The target is an SCP2 domain-containing protein from a Candidatus Bathyarchaeota archaeon, and the sequence used here may be just one domain of it.

Target sequence: MVHIPLIFKLFEDIKSELENRLSLTPNVGGKTTIEFETPYGNIRFSINGGEVNLNVEEEPSVKIFFDSNSFTRMIFGVETIEDLVFENMVRIHTTQYIGRVISMVKALFPRRTWFMSPIDHW

Starting design, an 87-residue minibinder: NYYKKRIKSLLKRMEKLIKELEKKNKGDPEKQKSIKEYKLFLKHLRKAFKYLLKTAGSSKDSKRFREKATHFIKRLKIIIKIIKEDN

Here is the predicted structure of the unmutated complex.
Amino acid sequence: MVHIPLIFKLFEDIKSELENRLSLTPNVGGKTTIEFETPYGNIRFSINGGEVNLNVEEEPSVKIFFDSNSFTRMIFGVETIEDLVFENMVRIHTTQYIGRVISMVKALFPRRTWFMSPIDHW
Amino acid sequence: NYYKKRIKSLLKRMEKLIKELEKKNKGDPEKQKSIKEYKLFLKHLRKAFKYLLKTAGSSKDSKRFREKATHFIKRLKIIIKIIKEDN
Repeated sequence: MVHIPLIFKLFEDIKSELENRLSLTPNVGGKTTIEFETPYGNIRFSINGGEVNLNVEEEPSVKIFFDSNSFTRMIFGVETIEDLVFENMVRIHTTQYIGRVISMVKALFPRRTWFMSPIDHW
Repeated sequence: NYYKKRIKSLLKRMEKLIKELEKKNKGDPEKQKSIKEYKLFLKHLRKAFKYLLKTAGSSKDSKRFREKATHFIKRLKIIIKIIKEDN
């Protein structure tokens, strides 16, 4: 039997949610290929025109290194990538402007608060 | 608190599913890789839940807490679904 990493199964199930979140933010120009490296496996995905494509072959321009704690906090909306960077809980390797990377990942995995999302109204 | 109780119940269900999967697949090395991932994730889900409660402030019935807890529940249900499908 072939092992399919948990991270890939998770991203498959949340793909349309991520695309919906991208549609609610200003368009980021061009295609960006991101790789998350986690204890649950690595996932390489691209963002292009509001589409999220998984398991792409293109070399990533952004790599983000998580431990189990930082990944879980981000995925479950407890902290953003910005929070995790400030706490020195993730490493970001990129050829791009770091502020752009943080904005993109924060759009995909925002902190879940009533005041931080236009969709989550009182 | 309903959301706290709900998350605790889902985490317990996740643990039960992992134990059942482990018993069923003792001789399957590829399934043991998945089971190790699920156990690690459960451990850190419990930690993330504690952190959510800590950062909720003085009221776990606030709108802010309810939104975070609802999202946590949604993600947790996805993980439980993945584990059930691996069975």

The site combines the target's helical residues Leu6, Leu10, Ile14, Thr72, Ile75 and Phe76 with loop residues such as His3, Tyr40, Asn69 and Val78. Charged side chains include Lys9, Asp13, Glu17, Arg73 and Glu79. The binder meets this surface with its second and third helices.

All structures and binding changes here are predictions from a computational model, not measurements. Each variant mutates the binder and is compared with the running best, initially the starting design.

What happens with Glu37→Tyr/Tyr51→Ile, both in helix 2?

Result: Predicted affinity falls sharply. Glu37 hydrogen-bonds to the target's His3 and the backbone of Leu6, whereas tyrosine only grazes the surface. Ile51 still lies against the target's Arg73 and Val78 but loses contact with Glu79. Either mutation could be responsible, and neither is kept.

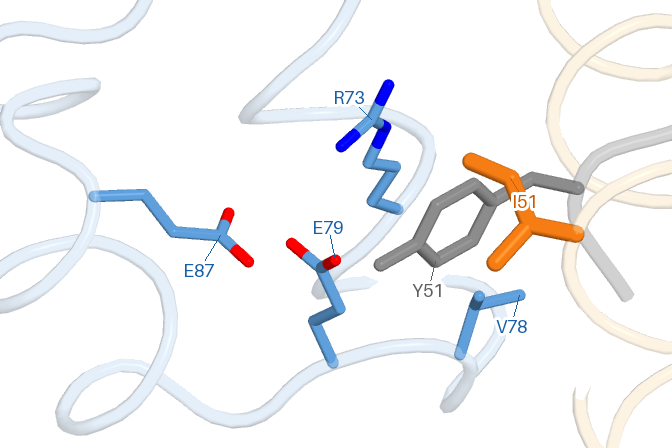
Tyr51→Ile beside the target's Arg73, Val78 and Glu79, with the old side chain gray, the new one orange and target residues blue. These views use one predicted model apiece and draw its polar contacts as dashes; some don't hold up in repeat predictions, and the text doesn't count them.

How does Glu37→Arg fare on its own?

Result: This variant is less likely to bind, by the model. Arginine turns to the target's Tyr40, bonding to its backbone, and gives up His3 and Leu6. The binder's Glu30 and Lys33 also lose their contacts with the target's N-terminus. Glutamate probably secures that segment by accepting hydrogen bonds, which arginine's side chain cannot do.

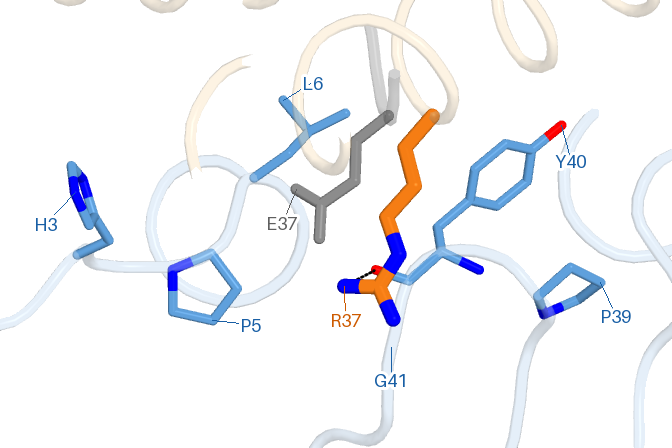
Glu37→Arg near the target's His3, Leu6 and Tyr40.

What about Tyr51→Ser/Arg75→Asp, one in each contacting helix?

Result: Computed binding drops steeply, and the model cannot place the binder reliably. Serine is too short to cover the patch under Tyr51. Arg75 lies against the target's Ile14, Ile75 and Phe76 and forms a salt bridge with Glu17, which aspartate might repel. Both explanations are plausible, but the pair does not separate them.

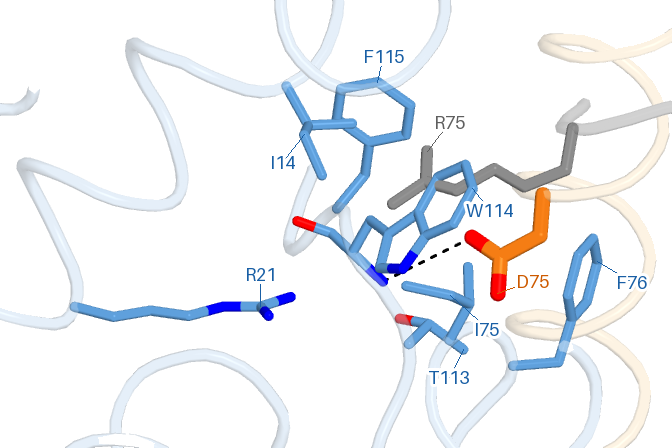
Arg75→Asp with the target's Ile14, Arg21, Ile75 and Phe76.

What does Phe41→Gln do in helix 2?

Result: The mutation is expected to reduce affinity greatly, and no dependable binding arrangement emerges. Phe41 nestles among the target's Leu6, Tyr40 and Phe76. A polar amide probably cannot replace an aromatic ring in such hydrophobic surroundings.

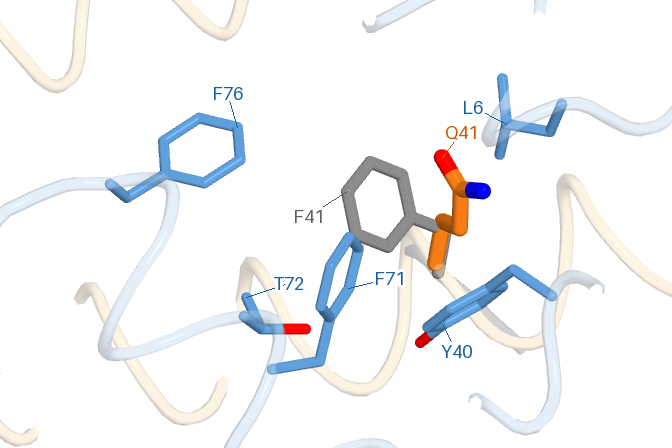
Phe41→Gln, laid onto the earlier design's pose, with the target's Leu6, Tyr40 and Phe76.

Further along that helix, what follows from Ala48→Tyr?

Result: Predicted affinity falls. Alanine only brushes the target's Thr72 and Val78, while tyrosine presses against Thr72 and Arg73 and hydrogen-bonds to Asn69 and Arg73. However, the binder's Leu45 loses the target's Thr72, and its Tyr51 loses Arg73 and Val78. The large ring seems to gain its contacts at its neighbours' expense.

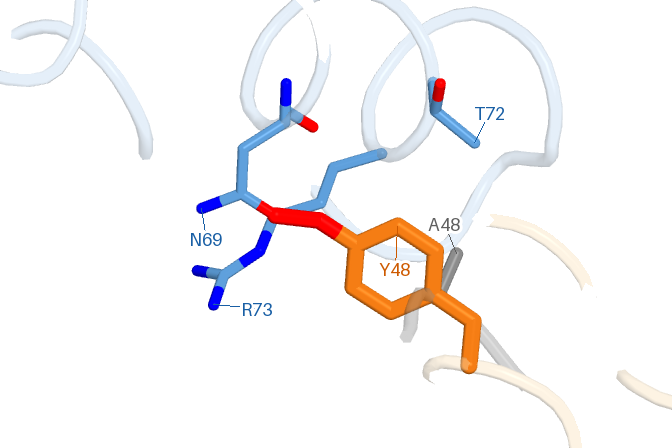
Ala48→Tyr against the target's Asn69, Thr72 and Arg73.

How does the model respond to Lys81→Arg, late in helix 3?

Result: Computed binding stays about level. Both positively charged side chains form a salt bridge with the target's Asp13, so they appear interchangeable here. The starting design remains the running best.

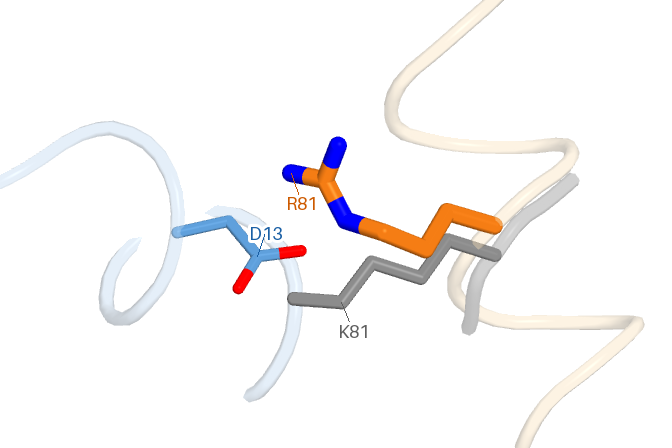
Lys81→Arg beside the target's Asp13.

And to Lys63→Met, early in the same helix?

Result: Predicted affinity is essentially unchanged. Neither residue makes a lasting contact with the target, so removing the charge presumably matters little to the interface. The mutation is not kept.

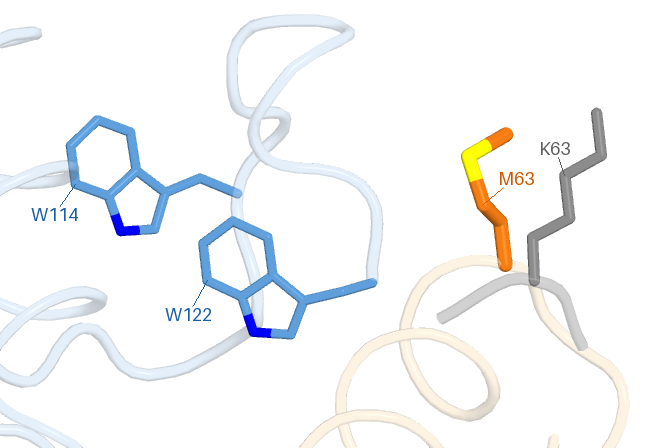
Lys63→Met with the target's Trp114 and Trp122.

What comes of Lys47→Glu/Tyr51→Phe in helix 2?

Result: Predicted affinity rises, and this variant becomes the running best. Lys47 has no stable partner, but glutamate hydrogen-bonds to the target's Asn69. Phe51 keeps tyrosine's packing against the target's Arg73, Val78 and Glu79 without the hydrogen bond to Glu79, so that bond looks dispensable. The binder's Leu40 also gains the target's Pro39, and its His44 gains Tyr40. Neither mutation can be credited alone.

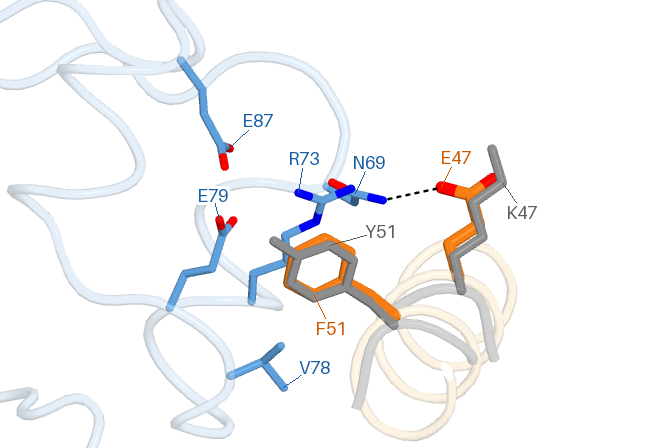
Lys47→Glu/Tyr51→Phe with the target's Asn69, Arg73, Val78 and Glu79.

Where does Glu67→Asp, in helix 3, leave the design?

Result: It is about as likely to bind as the running best, by the model, and is not adopted. Glutamate rests on the target's Thr113, while the shorter aspartate just skims Arg112 and Trp114. The binder's Lys68 picks up the target's Arg111. These loop contacts seem easily exchanged.

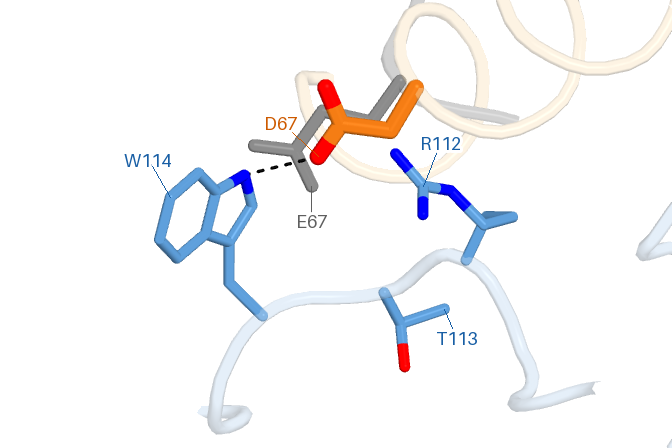
Glu67→Asp near the target's Arg112, Thr113 and Trp114.

What is the effect of Arg75→Ser?

Result: Computed binding hardly moves, so arginine stays. Serine gives up the target's Ile14, the salt bridge to Glu17 and the hydrogen bond to the backbone of Ile75. It keeps Phe76 and bonds to Trp122, while the binder's Glu30 and Tyr38 gain contacts elsewhere. These gains may offset the losses, and the salt bridge appears not to be essential.

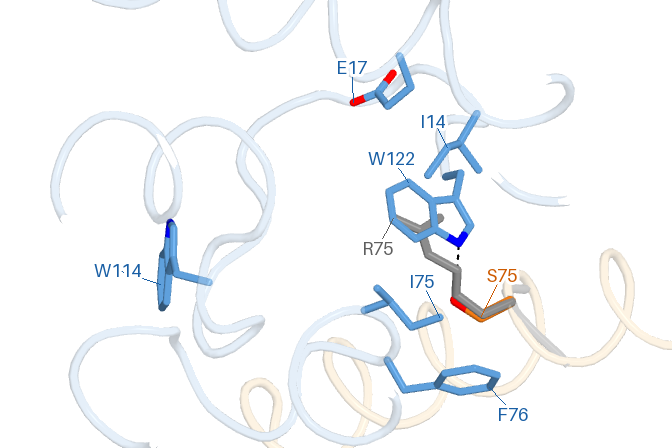
Arg75→Ser among the target's Ile14, Glu17, Phe76 and Trp122.

Back in helix 2, how does Phe51→Leu compare?

Result: Computed binding goes up, making this the new running best. Leucine touches the same target residues as phenylalanine, Arg73, Val78 and Glu79, so the contacts alone do not explain the gain. Its smaller hydrophobic side chain may fit the patch more comfortably, and an aromatic ring is evidently not required.

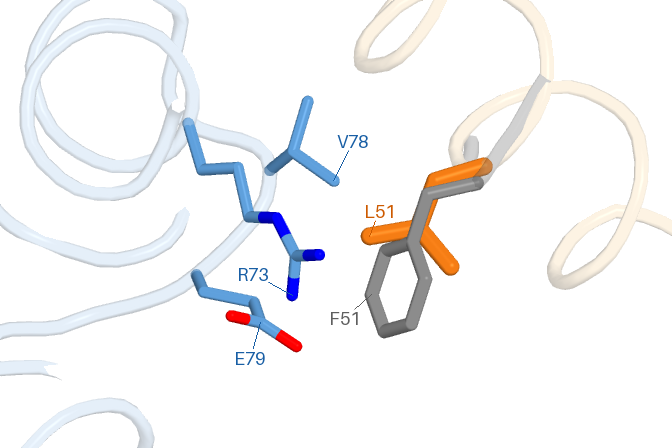
Phe51→Leu against the target's Arg73, Val78 and Glu79.

What happens with Leu45→Glu in the same helix?

Result: The variant is far less likely to bind, by the model, which finds no convincing way to dock it. Leu45 sits on the target's Thr72 and Phe76. Glutamate would probably bury a negative charge there with nothing to balance it.

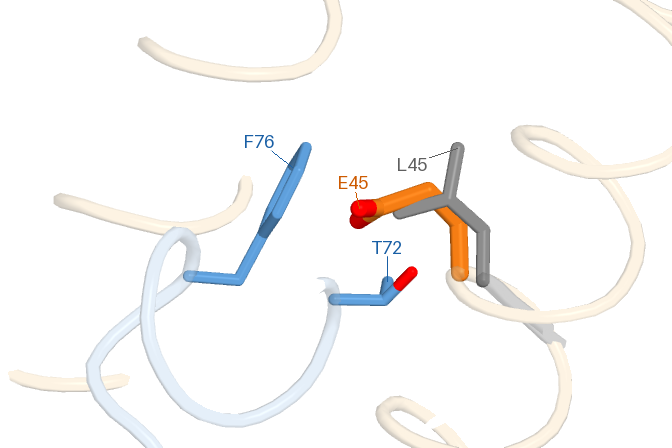
Leu45→Glu, laid onto the earlier design's pose, with the target's Thr72 and Phe76.

How does Lys74→Asn play out in helix 3?

Result: Predicted affinity holds steady, and lysine is retained. Although Lys74 forms a salt bridge with the target's Glu17 in the starting design, it makes only glancing contact in the running best. Asparagine has no consistent contact, so there seems to be little to lose.

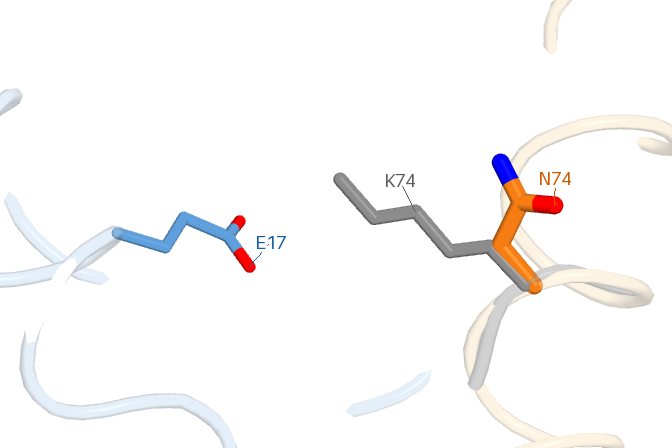
Lys74→Asn near the target's Glu17.

What about Lys60→Leu, in the loop before helix 3?

Result: This mutation is expected to enhance affinity and joins the running best. Neither residue steadily touches the target. Elsewhere, the binder's Glu67 loses the target's Thr113, its His71 loses Arg112, and its Arg64 approaches that like-charged arginine. None of this explains the gain, which may reflect an indirect effect on the binder's loop.

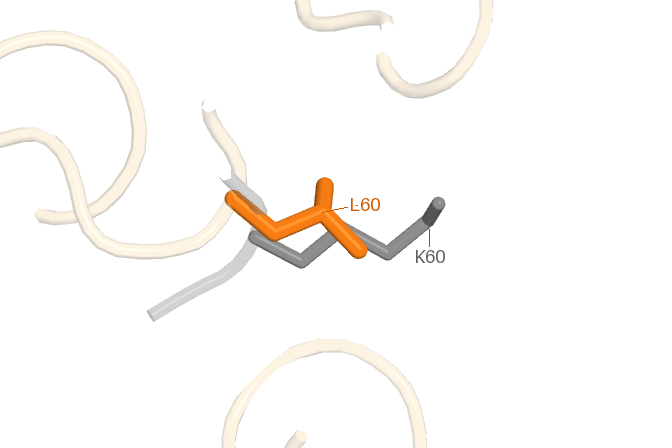
Lys60→Leu, with no target residue close enough to be drawn.

What does the combination Lys74→Arg/Arg75→Ile do?

Result: Computed binding goes down sharply. Arg74 finds no lasting partner. The new isoleucine touches the target's Phe76 and Trp114 but loses Ile14, the Glu17 salt bridge and the hydrogen bond to the target's Ile75 backbone. In helix 2, the binder's Phe41, Ala48 and Leu51 each lose a contact too, suggesting a wider shift.

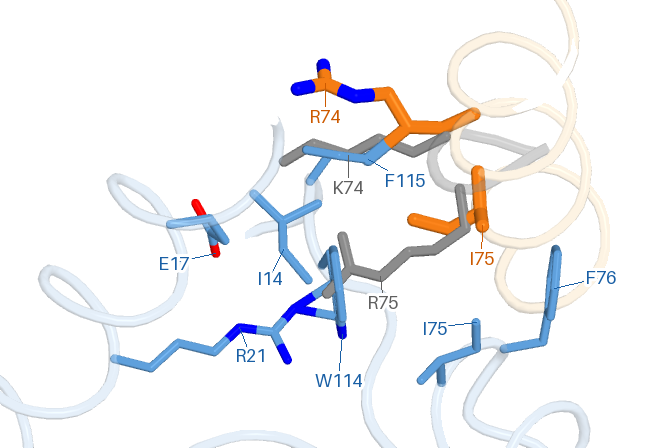
Lys74→Arg/Arg75→Ile with the target's Ile14, Glu17, Phe76 and Trp114.

And Arg75→Ile alone?

Result: Predicted affinity again falls steeply, so this mutation is enough to account for the pair's decline. Isoleucine makes the same trade of contacts, and the binder's His71 and Lys74 now touch the target's Trp114. Since serine is tolerated in an earlier running best, the missing salt bridge is unlikely to be the whole cause. A branched, nonpolar side chain may fit poorly where both arginine and serine can hydrogen-bond.

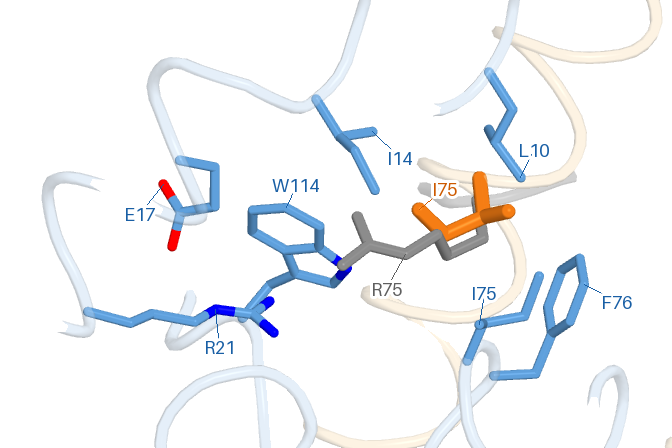
Arg75→Ile among the target's Ile14, Glu17, Ile75, Phe76 and Trp114.

The best design overall carries Lys47→Glu/Tyr51→Leu/Lys60→Leu. Its predicted affinity is far above that of the starting design, and its interface is modelled with confidence.

Final sequence: NYYKKRIKSLLKRMEKLIKELEKKNKGDPEKQKSIKEYKLFLKHLREAFKLLLKTAGSSLDSKRFREKATHFIKRLKIIIKIIKEDN

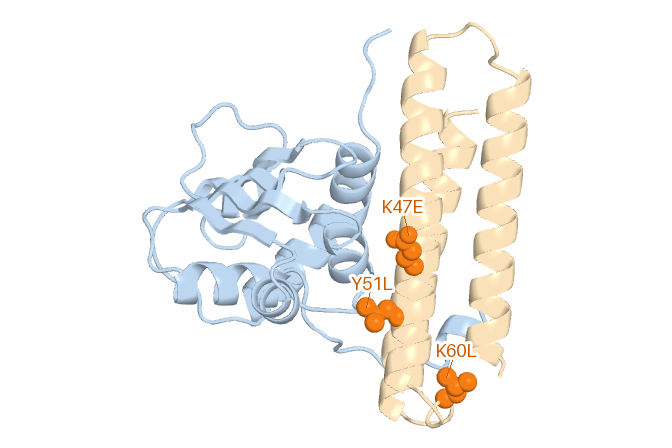
The final complex, with the target pale blue, the binder pale orange and side chains that differ from the start as orange spheres.

What does this target want from a binder?

The predictions favor a hydrophobic centre, with the binder's Phe41 and Leu45 covering the target's Phe76 and its neighbours. The binder's Phe72, Ile78, Ile79 and Ile82 extend that packing, though they are untested. Position 51 does best with leucine against the target's Arg73, Val78 and Glu79, and position 48 prefers alanine to a bulky tyrosine.

Around that centre, the model favors Glu37 bonding to the target's His3 and Leu6 backbone, arginine or serine at position 75, and either lysine or arginine at 81, facing the target's Asp13. Glu47, reaching the target's Asn69, belongs to a favorable pair but is not tested alone. Leu60 helps without direct contact, while positions 63, 67 and 74 tolerate the single mutations tried.

The predictions argue against glutamine at 41, glutamate at 45, arginine at 37, isoleucine at 75, and added bulk that disturbs neighbouring contacts.